# Reading the interface between a minibinder and 5-formyltetrahydrofolate cyclo-ligase

The binder covers a mixed surface on 5-formyltetrahydrofolate cyclo-ligase from Cyanobacteriota: an arginine-rich helix, together with loops and short strands that offer nonpolar side chains and exposed backbone. All structures and binding effects here are computed predictions, not measurements.

Target sequence: MRDPDPAAEKIELRRHYRQQRRAALAASKDPIDPEEQIRHQVELELTRRERLGLLQGTVGIYWPLAGEVDLRRLQPSPGQPVALPAADGEGRLHYHLWGASPLAPDGCGIPAPRDQPALPPQQLALLLVPALAIDRTGIRLGYGGGYYDRLRAQAAWRAVPALVVLPDACVSQEPLPRDPWDQPFDGWISECGCTCLTGC

Starting binder, 86 residues: METLREAFKGYKRLKKFLHNLYRNLYGPDFSDEEFYDYIEYFKAKMAKEGESPSEFFKRLSKMSVYDLQEEYEDVFFQYIEEKAKQ

Predicted starting complex, target first:
């Protein structure tokens, strides 16, 4: 009999949404590559925020793992600074400006601009965050390291708007499991556009 | 016979990457023994006949990060399914 343990439920949901995300991004390129559609929607949202004066600061993106929408063409972005997170290997993230300096592996082995000082949250205008899924209330299902949830447990980091980037097929119609520490994200960007839950 | 632990001494970046992937899939609460049990399973599925742990890790280090991640994660879910049957 299957154990009703909440951790086992999350592992199964990760399997499910990993497959959903893979399928959505591998779908027919008729008429347009799904990943490119999502990148285009990210660029439209950044343009909208810039025109409204909502990008006064650095945009945090991420170094993509397989299956994550690749946002790296945003760097170097003339006039719009971009940051990458670095994990410390103990569950904490710090954001660093992404410039010309070579990247080095962070505490989890992911390339990061470790030579730059860590940015305080007040210098971030927006975080673009990867996910396996998000539900309609903003609860994110990510990989189980808990780095983004731990970051957003801090009030100063919750004040930075945070949008998940993923295919529409990974927006869950049912509530996702939520630990007491999980703070809702402000919305998501998919190939269907941006959905902002909190007036971000 | 060379152990996985011994072989990882020469492949610390690879170990860090695979350990992070395991944590991403399983969650944070696992022992070293659970991680190495999976690495043994992964090697059993992916290694060529007669490959030592170091030869296997050398070959993994030459794979693209995306291909390695995809294979590692696919095999992980097979591993979890097999353990659940026991």
């Amino acid at each position: 009999m299957r154990d009703p343990d909440p951790a086992a439920e999350k592992i199964e949901l990760r399997r499910h949404y990993r497959q959903q995300r893979r399928a959505a991004l591998a779908a027919s390129k008729d008429p347009i590559d799904p990943e490119e559609q999502i990148r285009h929607q990210v660029e439209l949202e950044l343009t909208r925020r810039e025109r409204l004066g909502l990008l006064q600061g650095t945009v945090g993106i991420y170094w993509p793992l397989a299956g994550e929408v690749d946002l790296r063409r945003l760097q170097p972005s003339p006039g719009q600074p971009v940051a990458l997170p670095a994990a410390d290997g103990e569950g904490r993230l710090h954001y660093h400006l992404w410039g010309a300096s070579p990247l080095a592996p962070d505490g989890c082995g992911i390339p990061a601009p470790r030579d730059q000082p860590a940015l305080p949250p007040q210098q971030l205008a927006l975080l673009l965050v990867p996910a396996l899924a998000i539900d309609r209330t903003g609860i994110r299902l990510g990989y189980g390291g808990g780095y983004y949830d731990r970051l957003r447990a801090q009030a100063a980091w919750r004040a930075v708007p945070a949008l998940v980037v993923l295919p529409d097929a990974c927006v869950s119609q049912e509530p996702l499991p939520r630990d007491p520490w999980d703070q809702p994200f402000d919305g998501w960007i998919s190939e269907c556009g941006c959905t902002c839950l909190t007036g971000c | 016979m060379e152990t996985l632990r011994e072989a990882f001494k020469g492949y610390k970046r690879l170990k860090k990457f695979l350990h992070n992937l395991y944590r991403n899939l399983y969650g944070p609460d696992f022992s070293d023994e659970e991680f190495y049990d999976y690495i043994e399973y992964f090697k059993a599925k992916m290694a060529k006949e007669g490959e030592s742990p170091s030869e296997f890790f050398k070959r993994l280090s030459k794979m693209s990060v995306y291909d390695l991640q995809e294979e590692y994660e696919d095999v992980f879910f097979q591993y979890i399914e097999e353990k659940a049957k026991q």

Binder helix 2 lies against target G107, C108, I110 and Y143. Binder helix 5 covers target L65 and A66 and forms salt bridges with target R15, R18 and R22. Each round compares a variant with the baseline, the best design up to that point.

## The target's Y143 and A66 loops

Round 1. Do K16G, N24S and F77Y help or harm predicted binding?

Result: They harm it, and the baseline stays. In the baseline, binder K16 rests on target G107 and C108, binder N24 on target Y143, and binder F77 on target R15. The variant cannot be placed reliably, so its contacts offer no explanation, though glycine may remove packing and loosen the helix.

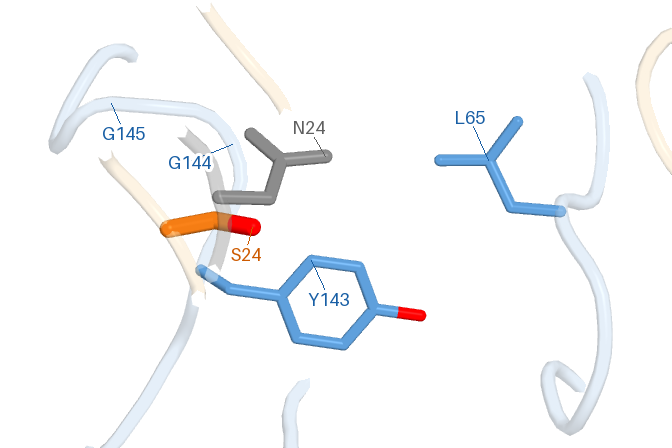
N24S near target Y143 and G144, with the old side chain gray, the new one orange and target residues blue. Here and below, any dashes link polar atoms that lie close in one sampled model; a bond that most other predictions lack is treated as absent in the text.

Round 2. How do N24S, Y66K and Q69K affect modelled binding?

Result: Very unfavourably, so none is kept. Binder Y66 and Q69 normally cover target L65 and A66, and the glutamine hydrogen-bonds to the A66 backbone. No dependable pose emerges for the variant. Lysines plausibly suit this nonpolar patch poorly, especially with target arginines nearby.

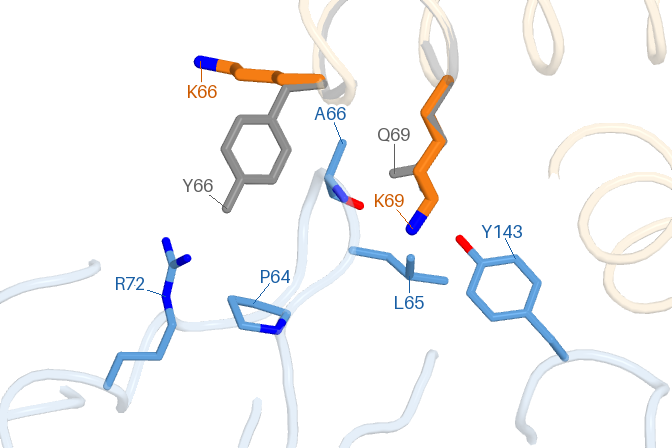
Q69K and Y66K, overlaid on the earlier pose, near target L65, A66 and R72.

Round 3. Should I expect V65L, Y66K and F77Y to boost binding?

Result: No, expect a steep decline, leaving the baseline in place. Binder V65 has no consistent partner, while binder Y66 covers target L65 and A66 and binder F77 meets target R15. The new contacts are uncertain. Y66K is shared with round 2, making it a suspect, though it is not tested alone.

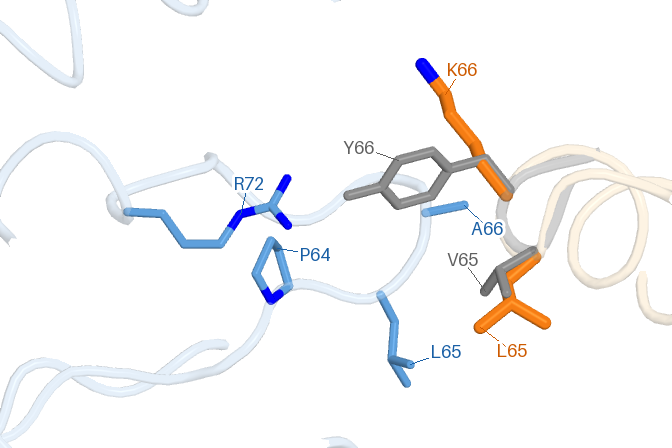
Y66K and V65L, overlaid on the earlier pose, beside target P64, L65 and A66.

Round 4. Do N20F, N24S and F77Y help or harm computed binding?

Result: They help greatly, and all three enter the baseline. Where binder N20 touches only target C108, phenylalanine also reaches target L65, I110 and Y147. Binder S24 preserves the backbone hydrogen bond with target G144, and binder Y77 still lies on target R15. Target Y143 gains a hydrogen bond from binder Q69 but loses touch with binder L25. An aromatic ring filling a nonpolar patch is the likeliest explanation, although the substitutions are not separated.

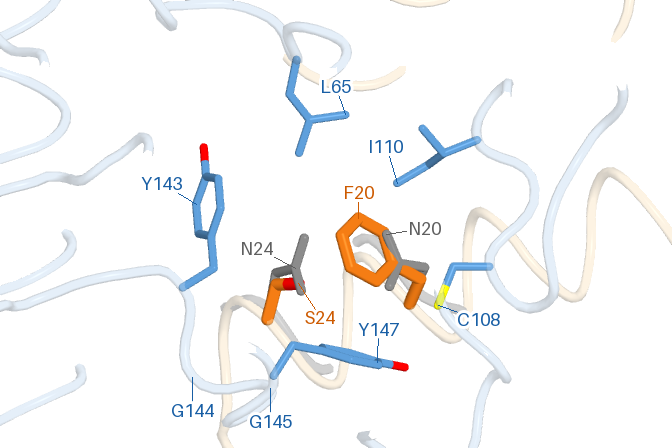
N24S and N20F among target L65, C108, I110, Y143 and Y147.

Round 5. What effect do R13L, Y66L and Y77M have on predicted binding?

Result: It suffers badly, and the baseline holds. Binder R13 originally touches target P105, while the tyrosines cover target L65, A66 and R15. Losing their broad rings may cost packing, but the variant's placement is too uncertain to tell.

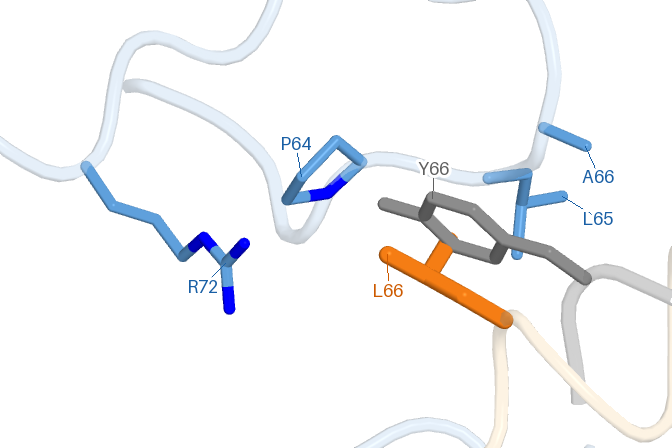
Y66L beside target P64, L65 and A66.

## Around target R18

Round 6. Should I expect Q69W and E73W to strengthen binding?

Result: No, expect a large drop; neither is retained. Binder Q69 hydrogen-bonds to target A66 and Y143, and binder E73 pairs with target R18 and also bonds to Y143. The variant has no trustworthy pose. Bulky tryptophans probably cannot reproduce this polar network.

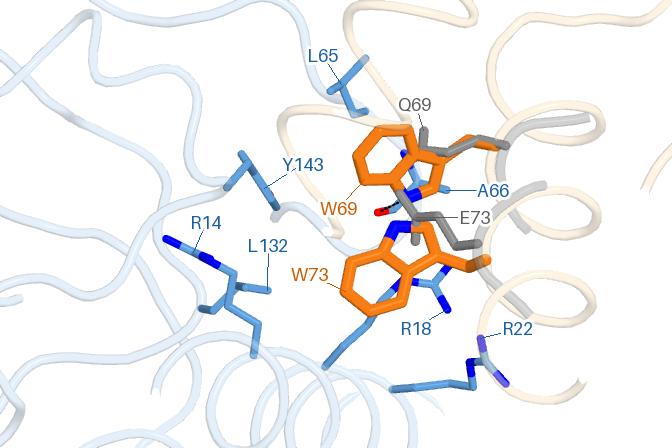
Q69W and E73W near target R18, A66 and Y143.

Round 7. Do Y26S, E73A and E81D help or harm modelled binding?

Result: They harm it severely and are discarded. Binder A73 cannot form the salt bridge to target R18, and binder S26 only grazes target I11, where tyrosine packs. Binder D81 keeps its bridge to target R15. Binder E70 also loses its bridge to target R18, and hydrogen bonds to target Y143 and G144 disappear. The lost charge pairing at R18 is a plausible main cost.

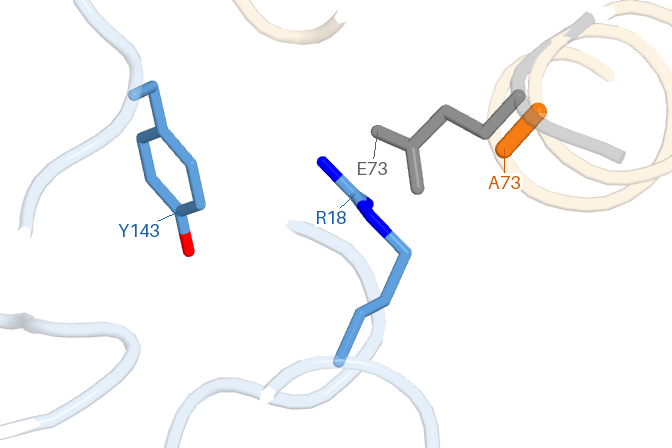
E73A beside target R18 and Y143.

## The target's P105 to P111 stretch and neighbouring loop

Round 8. How do R13N and V65L affect computed binding?

Result: Favourably, and both join the baseline. Binder N13 still touches target P105, while binder L65 reaches target P111, which valine does not. The longer side chain may explain the gain, but other contacts shift too. Binder F17 and S24 gain backbone hydrogen bonds with target C108 and R18, respectively, while binder F20, S24 and Y66 lose their respective contacts with target Y147, G144 and L65.

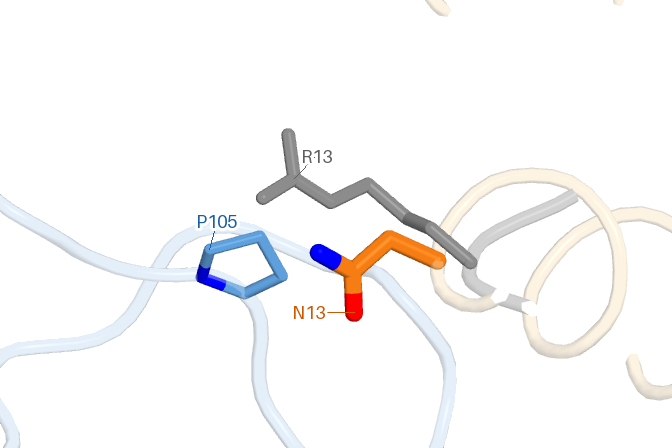
R13N next to target P105.

Round 9. Should I expect K16N, L65V and D74E to improve binding?

Result: No, expect a decline, so the baseline stands. Binder N16 keeps lysine's contacts with target G107 and C108. However, binder V65 loses target P111, and binder E74 loses aspartate's salt bridge to target R22. Binder F17 also leaves target I110. Even substitutions that preserve chemical character can apparently fail through a change in length.

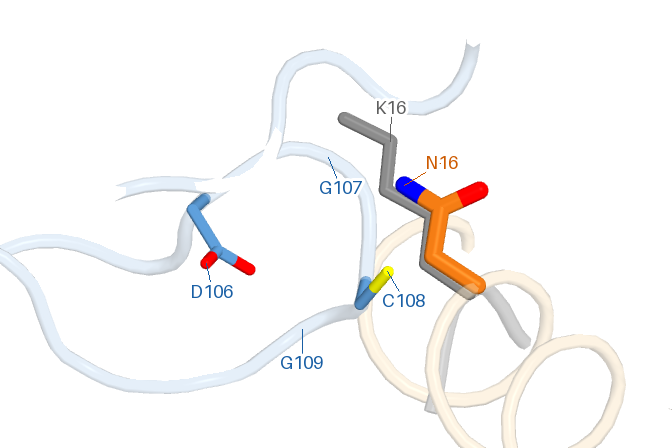
K16N alongside target D106, G107, C108 and G109.

Round 10. Do F20Y, Y26I and Y66I help or harm predicted binding?

Result: They help, and all are carried forward. Binder I66 covers target L65 and A66, whereas the baseline tyrosine touches only A66. Binder Y20 retains target C108 and I110 but gives up target L65, which the binder's own L65 now meets. Binder position 26 merely brushes target I11 either way. A closer fit around the target loop may account for the gain.

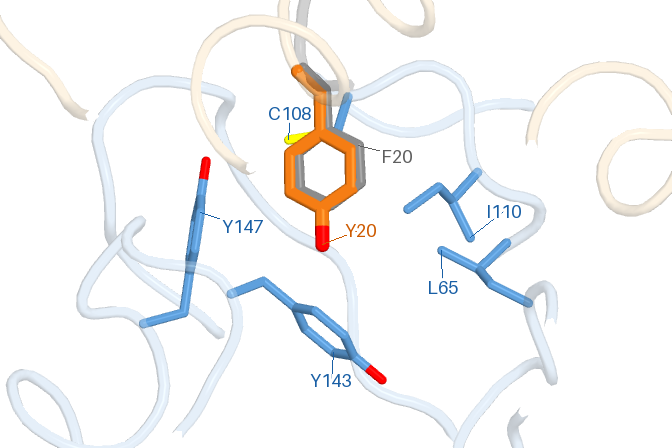
F20Y among target L65, C108 and I110.

Round 11. What do I66L and Q69L do to modelled binding?

Result: It falls sharply, and neither is kept. Binder I66 covers target L65 and A66 in the baseline, but the variant cannot be positioned with confidence. Leucine's side chain cannot replace the hydrogen bond from binder Q69 to the target A66 backbone. Leucine at binder position 66 also appears in round 5, so its shape may contribute.

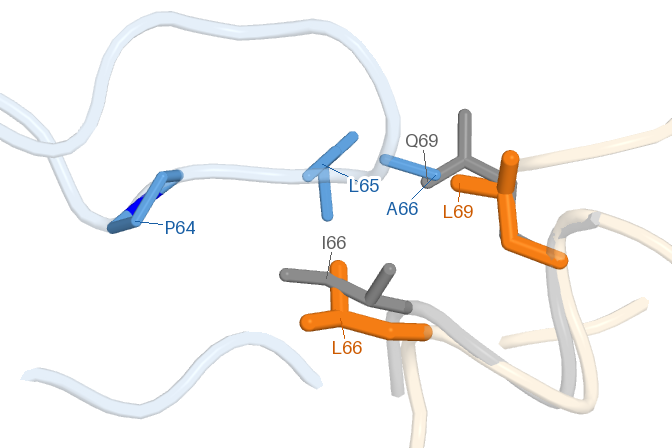
I66L and Q69L beside target P64, L65 and A66.

Round 12. Should I expect N13W, K16H and Y77D to boost binding?

Result: No, expect it to weaken; the baseline remains. Binder W13 trades target P105 for G109, binder H16 adds a hydrogen bond to the target G107 backbone, and binder D77 adds salt bridges to target R15 and R18. Meanwhile, R18 loses its bonds to binder S24 and E73. The new acid may compete with existing partners, so added contacts need not mean a net gain.

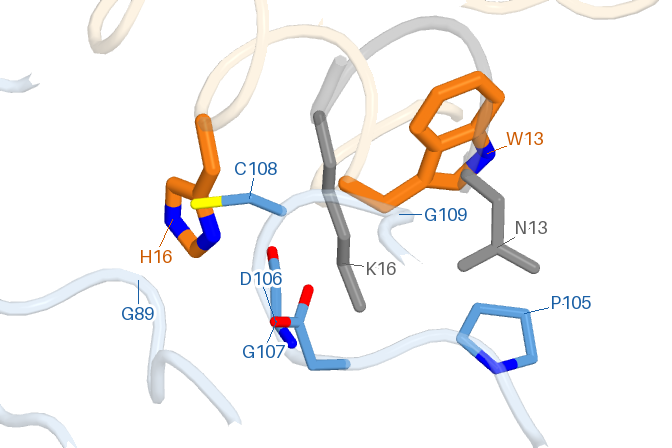
K16H and N13W near target G89, P105, G107 and G109.

Round 13. Do Y20F, I66K and Q69K help or harm computed binding?

Result: They harm it greatly and are dropped. Binder Y20 normally meets target C108 and I110, while binder I66 and Q69 hold the target A66 loop. The new contacts are unresolved. Since phenylalanine serves in earlier baselines, suspicion falls on the lysine pair, as in round 2.

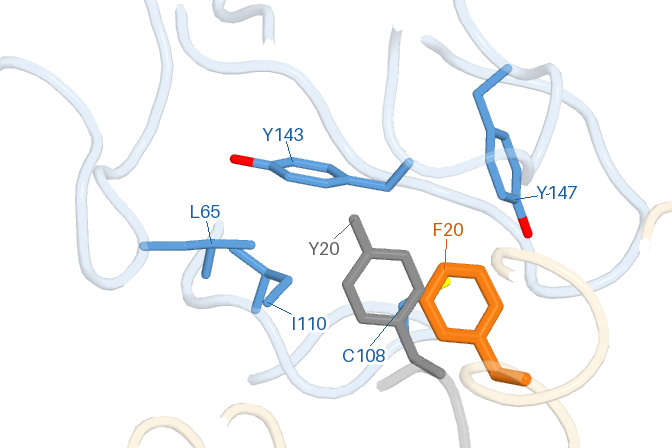
Y20F near target L65, C108 and I110.

## Along the binder's contact helices

Round 14. How do I26W and E70Y affect predicted binding?

Result: It is essentially unaltered, and the baseline stays. Binder W26, like isoleucine, hardly reaches target I11. Binder Y70 keeps target A66 and adds packing on target R22 and a hydrogen bond to the target G67 backbone, while binder Y20 loses target I110. These gains and losses may cancel.

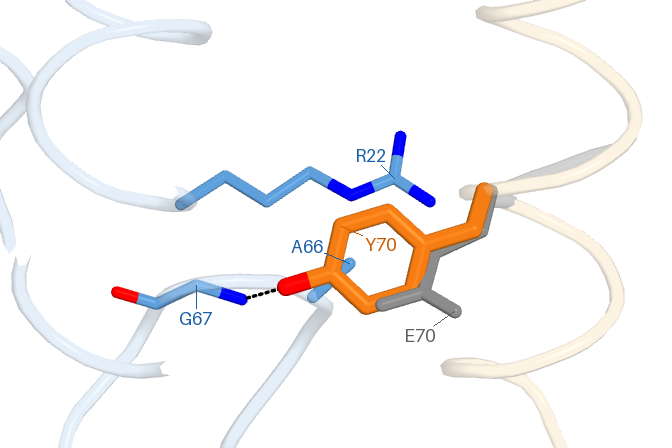
E70Y beside target R22, A66 and G67.

Round 15. Should I expect Q69S and E81K to strengthen binding?

Result: No, expect little change; neither is adopted. Binder S69 loses glutamine's packing on target A66 but preserves the hydrogen bond to its backbone. Binder K81 gives up the salt bridge to target R15, which suggests that this bridge is dispensable, or is offset by new packing on target P64, I110 and R18.

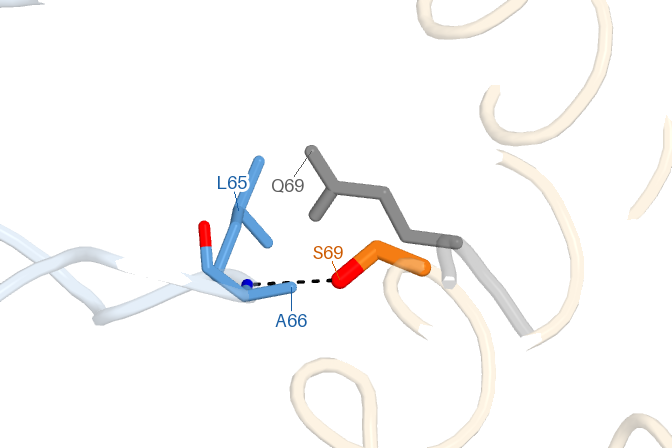
Q69S next to target L65 and A66.

Round 16. Do F17M, L65Y and Y77R help or harm modelled binding?

Result: They harm it substantially, leaving the baseline unchanged. Binder F17 and L65 together cover target L65, I110 and P111, and binder Y77 rests on target R15. Without a reliable pose for the variant, disturbed nonpolar packing and repulsion between arginines remain only possible causes.

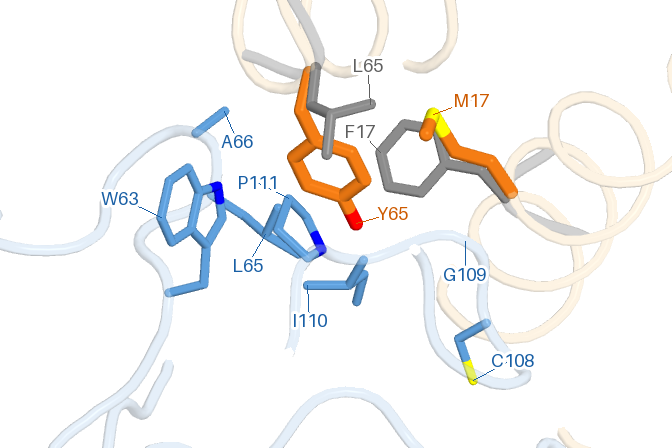
L65Y and F17M, overlaid on the earlier pose, near target L65, I110 and P111.

## The whole interface

The best design is the round 10 baseline, predicted to bind far better than the start. It carries R13N, N20Y, N24S, Y26I, V65L, Y66I and F77Y.

Final sequence: METLREAFKGYKNLKKFLHYLYRSLIGPDFSDEEFYDYIEYFKAKMAKEGESPSEFFKRLSKMSLIDLQEEYEDVFYQYIEEKAKQ

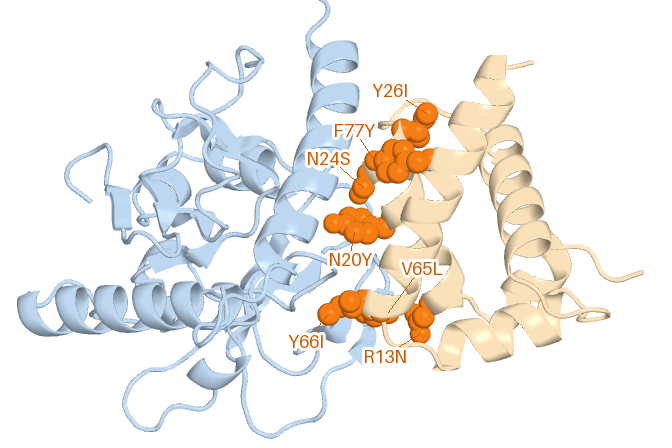
The final complex, with the target pale blue, the binder pale orange and side chains that differ from the start as orange spheres.

The predictions favour a nonpolar centre over target L65, A66, C108, I110 and P111, supplied by aromatic rings at binder positions 17 and 20, leucine at 65 and isoleucine at 66. Beside it, binder position 69 suits a neutral polar residue, glutamine or serine, that bonds to the target A66 backbone. Along the arginine-rich helix, they favour binder E73 against target R18, binder D74 against target R22 and binder Y77 on target R15. Binder positions 26, 70 and 81 appear more tolerant.

Because the substitutions come in groups, each preference is an inference. On that footing, the predictions argue against lysine or leucine at binder positions 66 and 69, tryptophans at 69 and 73, and removing the acid at 73.